User: Which surface of the target, a MoaD family protein, does this antibody Fv cover?

Target: MKIRFGNMVDNLVGIKEIEVCGRSLDEIFKNLSSSLKKNVNLLIDEKRESVYLVVENDGKFLKNWVIALHNGVNLLDIDRDALQDGELVIFVPVSGG

Starting antibody: VH: QVQLQESGPGLVKPSETLSLTCTVSGFIPDHSLSHWVRQAPGKGLEWLGVIDDDGNPKYNTPFTSRLTISVDTSKNQFSLKLSSVTAADTAVYYCARDHKTVIIHWGQGTLVTVSS VL: EIVLTQSPDFQSVTPKEKVTITCRASQSVYFMLHWYQQKPDQSPKLLIKHISKLMSGIPSRFSGSGSGTDFTLTINSLEAEDAATYYCQQSMTAPLTFGQGTKLEIK

Modelled complex:
Amino acid sequence: MKIRFGNMVDNLVGIKEIEVCGRSLDEIFKNLSSSLKKNVNLLIDEKRESVYLVVENDGKFLKNWVIALHNGVNLLDIDRDALQDGELVIFVPVSGG
Amino acid sequence: QVQLQESGPGLVKPSETLSLTCTVSGFIPDHSLSHWVRQAPGKGLEWLGVIDDDGNPKYNTPFTSRLTISVDTSKNQFSLKLSSVTAADTAVYYCARDHKTVIIHWGQGTLVTVSS
Amino acid sequence: EIVLTQSPDFQSVTPKEKVTITCRASQSVYFMLHWYQQKPDQSPKLLIKHISKLMSGIPSRFSGSGSGTDFTLTINSLEAEDAATYYCQQSMTAPLTFGQGTKLEIK
């Protein structure tokens, strides 16, 4: 999975893009966190139709509302149990400032 | 339900400042920002800018030198000031609210005429 | 800036006919494309968010489709109350932009 971070998320994570292995979102973010030596994860709130990027900075976890795209499609609209390889794009929405 | 109402003068002289206030009432969900949009008579919709509840604005490029958007969260209001107006600024001005990047709630609109 | 170009600018249509309005973006807006209806002397009304998600209270004769740069609003069987101007709007990148509008009139 290629992961691209845009629109201020790259500053939070410390890189603009990286390729990581994984067959699930949990595995992908576990491997990402290992590569960055920093805890980075997604929190998906299905009821509120919201995705959050949770990043550890200085021993604190910061929860950031984000848009996540998998192969150009809203991550909330795909079957995440059958995640295909490709590209994951994560960014702060324009109106979310 | 969220409700928005524009208020301000309907007539402004050329070279003066257009000033409008939007009052927001009702339940406001999280991840919601405040927008200004205008429409010249017989023309399309033009986005002017947006502001978050912390007072951080973002403006459409042609307006960066003339436009100020501000917020007063204690009054549930946000405001527009457009300086140095001309006849080209004659339009219906809408305040609007988004939810998760999608503009959903619109005021009724107020016509502002720039005329001597 | 992302330019949205609608087609047609104007259409006179017979009731119960199918109407198709297109919107083309100058660069990808992914799923961040929305459709508004504006009747004379009224505020815009959100019909469809995120390409195809119909808002509550909007009749099922309205539908949206497309991806990336090419999008379509469809009215399956036009009713007299659908006479209005229709706008697409993108929220991927500031500045937020609208299409130039498509005016529908009843024959």

Expert: It covers a largely hydrophobic strand surface and nearby loops, including the C-terminal tail, with charged residues at the rim. Numbered sequentially along each chain, the heavy chain meets target Arg48 to Ser50, Tyr52, Trp65, Pro93 and Ser95, while the light chain meets the region around target Leu69, Asp77 and Phe91. All structures and outcomes here are computed, and none has been checked by experiment. Each variant is compared with the parent, the best design so far.

User: What does heavy-chain Thr101 to Trp do?

Expert: The threonine rests against target Pro93. With tryptophan, predicted binding is far weaker, and the parent stays. No reliable pose emerges, so a lack of room for the large indole is only an inference.

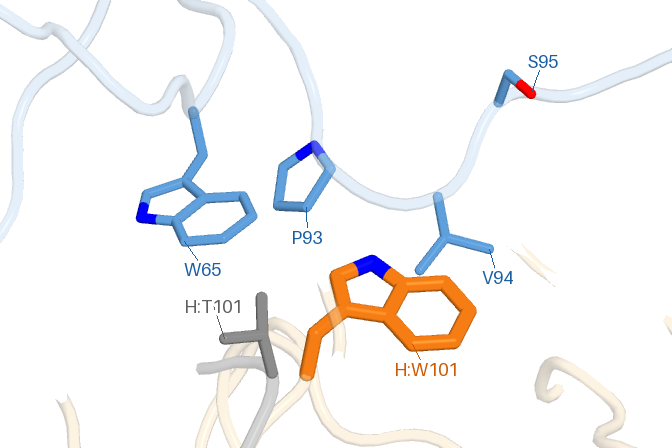
Heavy-chain Thr101 to Trp, with the old side chain gray, the new one orange, and target Trp65, Pro93, Val94 and Ser95 blue. Dashes in these pictures mark polar contacts in a single prediction; a bond that most other predictions lack is treated as absent in the text.

User: What about heavy-chain Leu33 to Arg and Lys58 to Ile, together with light-chain Phe31 to Ile and Met92 to Phe?

Expert: In the parent, heavy-chain Leu33 touches target Ser95, and heavy-chain Lys58 grazes target Val94. Light-chain Phe31 covers target Ile67, Leu69 and Asn74, and light-chain Met92 meets target Phe91. The modelled interface improves greatly, and this variant becomes the parent.

Heavy-chain Arg33 lies against target Val94 and hydrogen-bonds to its backbone, while heavy-chain Ile58 reaches target Gly96. Light-chain Ile31 keeps only target Leu69. Light-chain Phe92 meets target Phe91 and forms a backbone-to-backbone hydrogen bond with target Val94. Light-chain Tyr30 and Met32 also gain contact with target Phe91, the tyrosine trading target Gly72 for Val89. Bonding to the tail and enclosing the aromatic ring probably help, but no single substitution can take the credit.

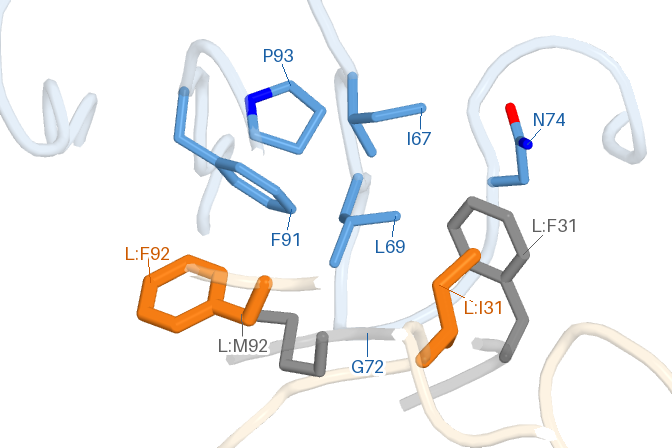
Light-chain Phe31 to Ile and Met92 to Phe, near target Ile67, Leu69, Asn74 and Phe91.

User: And light-chain Tyr30 to Thr?

Expert: The tyrosine spans target Leu69, Val89 and Phe91. This variant is predicted to bind more weakly. Threonine keeps Leu69 and Phe91 but misses Val89, probably because it is too short to cover the patch.

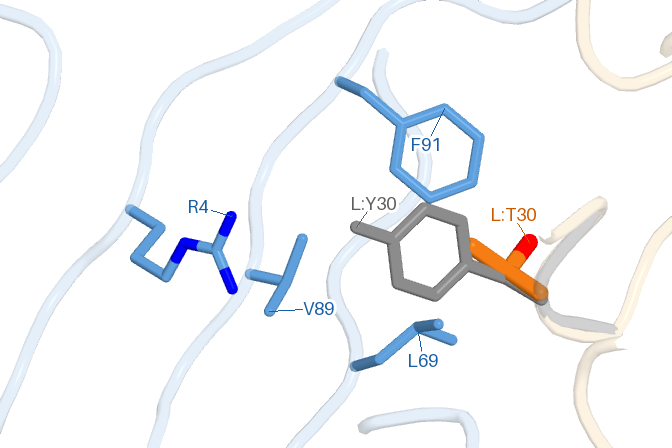
Light-chain Tyr30 to Thr, beside target Leu69, Val89 and Phe91.

User: How does light-chain Tyr30 to Arg fare?

Expert: It replaces the same ring on target Leu69, Val89 and Phe91, and the modelled interaction gets weaker. Arginine reaches all of them, but brings its positive charge close to target Arg4. Repulsion and the missing aromatic face are plausible costs.

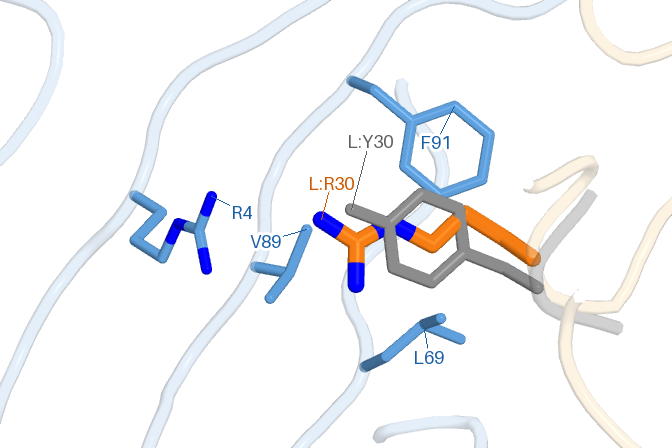
Light-chain Tyr30 to Arg, with target Arg4, Leu69, Val89 and Phe91.

User: Suppose heavy-chain Asp30 to Glu comes with light-chain Tyr30 to Arg, Ile31 to Arg and Phe92 to Leu?

Expert: The aspartate forms a salt bridge with target Arg48. The light-chain residues together cover target Leu69, Val89 and Phe91, with the phenylalanine also bonding to the backbone of target Val94. The predicted loss is large, and nothing is carried forward. The antibody cannot be placed with confidence. Adding charges over a hydrophobic patch may contribute, though only Tyr30 to Arg has a separate result.

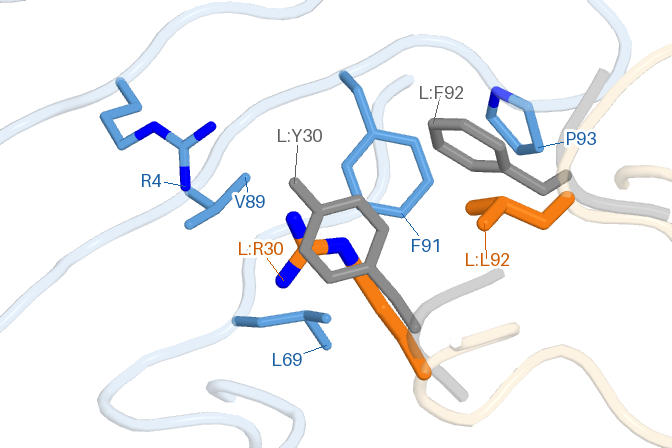
Light-chain Tyr30 to Arg and Phe92 to Leu, near target Arg4, Leu69 and Phe91.

User: What happens with light-chain Met32 to Val?

Expert: Methionine touches target Phe91 and Pro93. The modelled interface deteriorates. Valine retains only Phe91, suggesting that a longer, flexible side chain is needed to bridge the two rings.

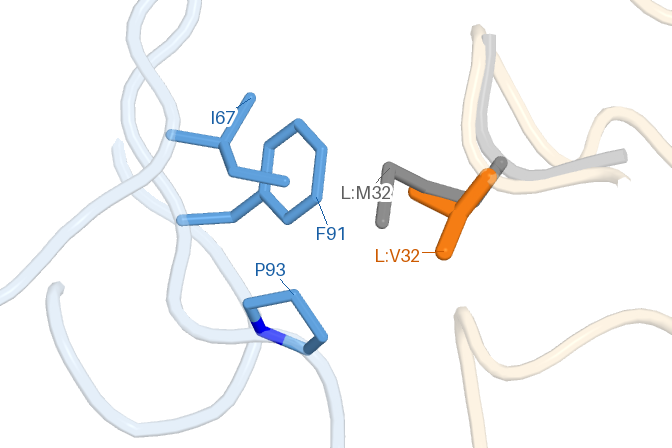
Light-chain Met32 to Val, beside target Ile67, Phe91 and Pro93.

User: And heavy-chain Thr101 to Asp?

Expert: In this parent, threonine sits against target Trp65, Pro93 and Val94. Predicted binding is weaker. Aspartate keeps Pro93 and Val94 but loses Trp65, while light-chain Ser91 gains a backbone hydrogen bond with target Val94. Burying a carboxylate among nonpolar groups probably costs more than that bond returns.

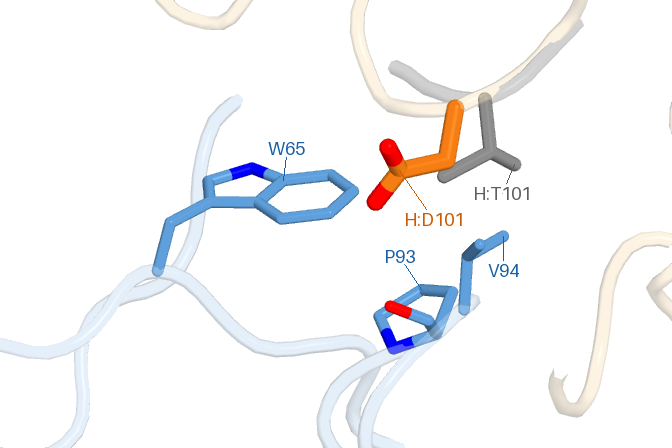
Heavy-chain Thr101 to Asp, among target Trp65, Pro93 and Val94.

User: What about heavy-chain His31 to Met?

Expert: Histidine contacts target Tyr52 and Trp65 and hydrogen-bonds to the tyrosine. Predicted binding is about the same, so histidine stays. Methionine touches only Trp65, which suggests that the hydrogen bond adds little or that nonpolar contact compensates.

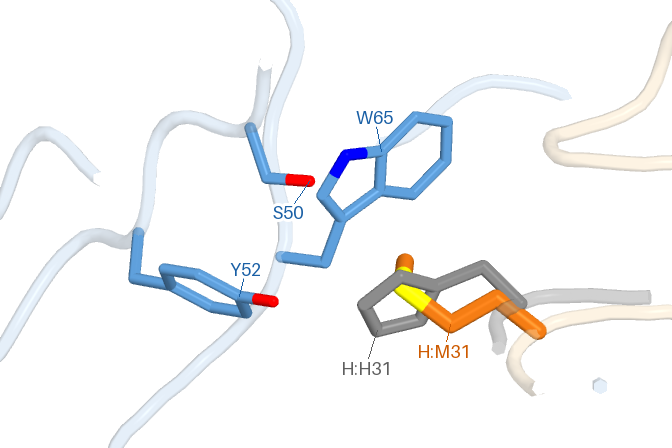
Heavy-chain His31 to Met, near target Ser50, Tyr52 and Trp65.

User: How does light-chain Tyr30 to Val compare?

Expert: The parent's ring lies across target Leu69, Val89 and Phe91. With valine, the modelled interaction gets much weaker. Only the Phe91 contact survives. Reduced coverage fits the threonine result, although the contacts do not explain why similarly sized valine also loses Leu69.

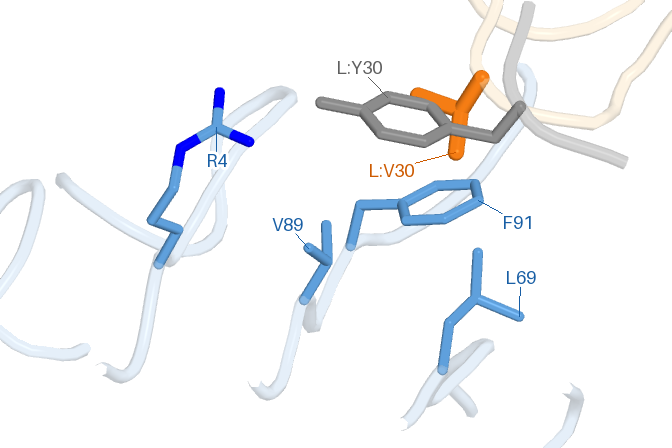
Light-chain Tyr30 to Val, beside target Leu69, Val89 and Phe91.

User: What does heavy-chain Thr101 to Ala do?

Expert: It trims the side chain touching target Trp65, Pro93 and Val94. The result is a predicted gain, and alanine joins the parent. It touches only Pro93, but heavy-chain Arg33 gains a hydrogen bond to that proline's backbone. A small, uncharged residue may let the tail settle closer, which also fits the tryptophan and aspartate results.

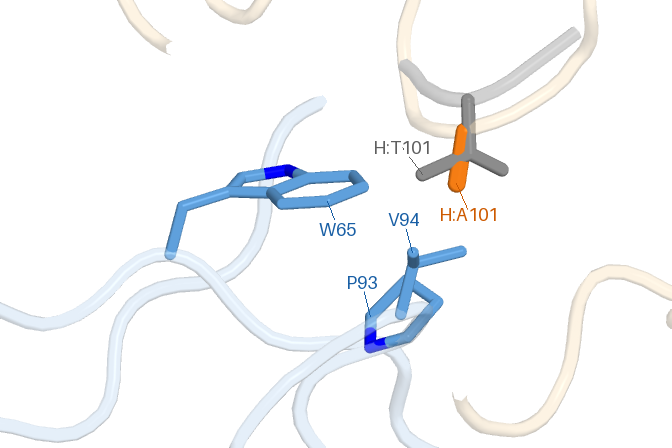
Heavy-chain Thr101 to Ala, among target Trp65, Pro93 and Val94.

User: And heavy-chain Arg33 to Asn?

Expert: Arginine hydrogen-bonds to the backbone of target Pro93 and Val94 and leans on Val94. The variant is predicted to bind more weakly. Asparagine bonds to the backbone of target Ser95 instead, while target Val94 gains a backbone bond with light-chain Ser91 and contact with light-chain Ala94. These apparently do not replace arginine's long reach to the tail's carbonyls.

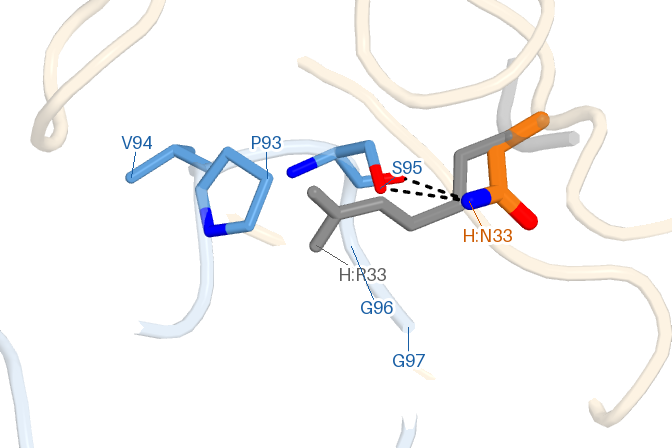
Heavy-chain Arg33 to Asn, alongside target Pro93 through Gly97.

User: What happens with light-chain Leu96 to Val?

Expert: Leucine contacts target Val94. The variant is predicted to bind more tightly and becomes the parent. Valine touches the same residue, so the contacts do not explain the difference; the shorter side chain may simply fit more easily.

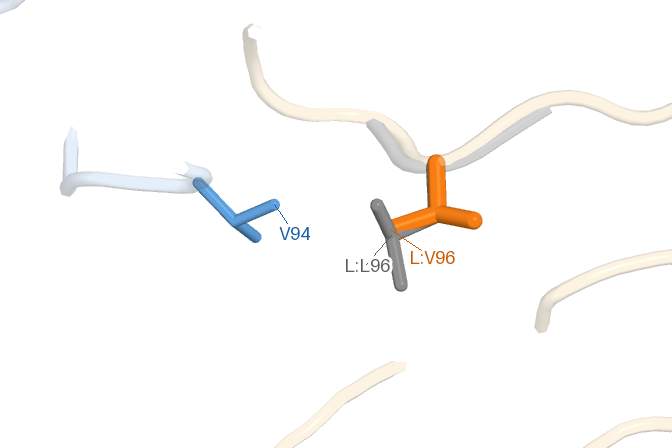
Light-chain Leu96 to Val, beside target Val94.

User: Suppose heavy-chain Arg33 to Gly comes with light-chain Ile31 to Phe, Ser91 to Lys and Phe92 to Val?

Expert: The arginine bonds to the backbone of target Pro93 and Val94, residues the serine only brushes. The isoleucine touches target Leu69. The phenylalanine contacts target Asn7 and Phe91, and its backbone bonds to target Asn7 and Val94. The modelled interface deteriorates sharply, and the parent stays. There is no dependable pose to inspect. Removing arginine and crowding the tail with lysine could both matter, but the effects cannot be separated.

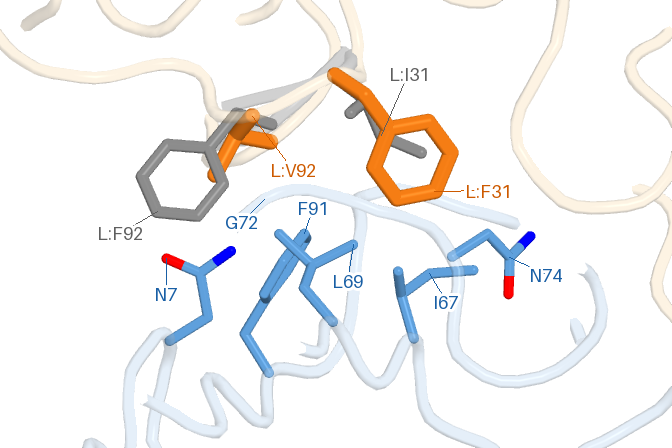
Light-chain Phe92 to Val and Ile31 to Phe, near target Asn7, Leu69 and Phe91.

User: What about heavy-chain Val50 to Leu?

Expert: Valine makes only glancing contact with target Val94. The modelled interaction is essentially unchanged, and valine stays. Leucine's contact is just as marginal, so the extra carbon seems to add little.

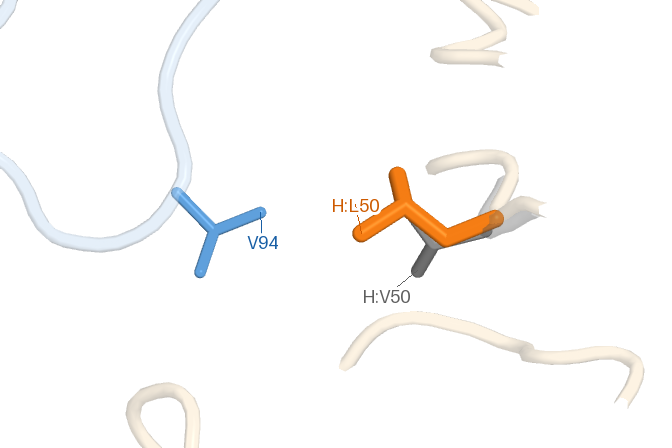
Heavy-chain Val50 to Leu, near target Val94.

User: How does heavy-chain Asp30 to Trp fare?

Expert: In the current parent, aspartate scarcely reaches target Arg48. Predicted binding is about level, and the substitution is not kept. Tryptophan lies against Arg48 and bonds to its backbone, but heavy-chain Lys100 loses its hydrogen bond to target Ser50, and light-chain Met32 loses target Pro93. The changes may cancel.

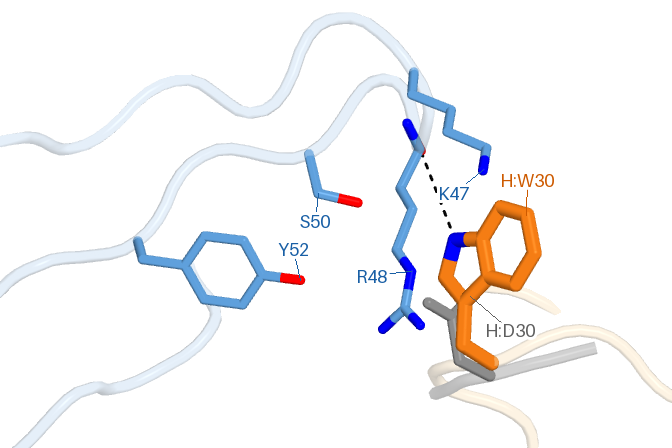
Heavy-chain Asp30 to Trp, near target Lys47, Arg48, Ser50 and Tyr52.

User: And light-chain Ser91 to Trp?

Expert: Serine lightly touches target Pro93 and Val94. Predicted binding is far weaker. Tryptophan makes no better contact, while heavy-chain Arg33 and light-chain Phe92 lose their hydrogen bonds to the tail's backbone. Its bulk probably pushes the tail out of position.

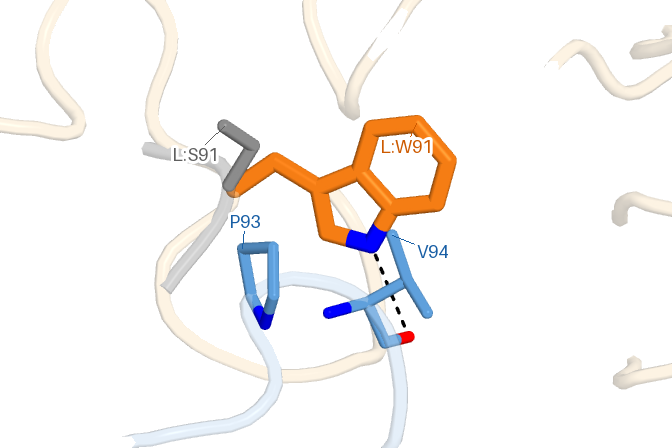
Light-chain Ser91 to Trp, beside target Pro93 and Val94.

User: Which design ranks highest overall?

Expert: It is the one carrying heavy-chain Leu33 to Arg, Lys58 to Ile and Thr101 to Ala, with light-chain Phe31 to Ile, Met92 to Phe and Leu96 to Val. Its interface is confidently modelled, and it is predicted to bind far more tightly than the starting antibody.

Final antibody: VH: QVQLQESGPGLVKPSETLSLTCTVSGFIPDHSRSHWVRQAPGKGLEWLGVIDDDGNPIYNTPFTSRLTISVDTSKNQFSLKLSSVTAADTAVYYCARDHKAVIIHWGQGTLVTVSS VL: EIVLTQSPDFQSVTPKEKVTITCRASQSVYIMLHWYQQKPDQSPKLLIKHISKLMSGIPSRFSGSGSGTDFTLTINSLEAEDAATYYCQQSFTAPVTFGQGTKLEIK

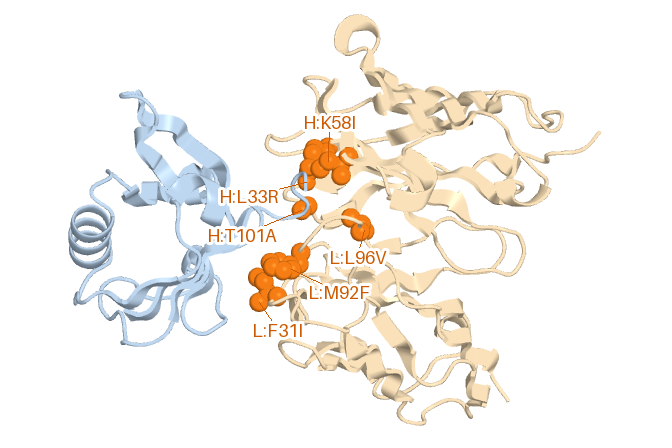
The whole complex, with the target pale blue, the antibody pale orange and side chains that differ from the start as orange spheres.

User: What does this target want from a binder?

Expert: The predictions favor holding the target's tail by its backbone at Pro93 and Val94, through the side chain of heavy-chain Arg33 and the backbone of light-chain Phe92. Nearby they favor compact residues: heavy-chain Ala101 and light-chain Ser91 and Val96.

Over target Leu69, Val89 and Phe91, they favor broad hydrophobic cover, with an aromatic ring at light-chain 30 and a long nonpolar side chain at light-chain 32. Light-chain Ile31 and Phe92 and heavy-chain Ile58 are supported only as part of a group. At the rim, heavy-chain Lys100 hydrogen-bonds to target Arg48 through Ser50, and light-chain Lys53 pairs with target Asp77, though neither is varied. Heavy-chain 30, 31 and 50 tolerate the single substitutions tried.

The predictions argue against bulk at light-chain 91, bulk or negative charge at heavy-chain 101, positive charge near target Arg4, and shorter side chains at heavy-chain 33 or light-chain 30 and 32.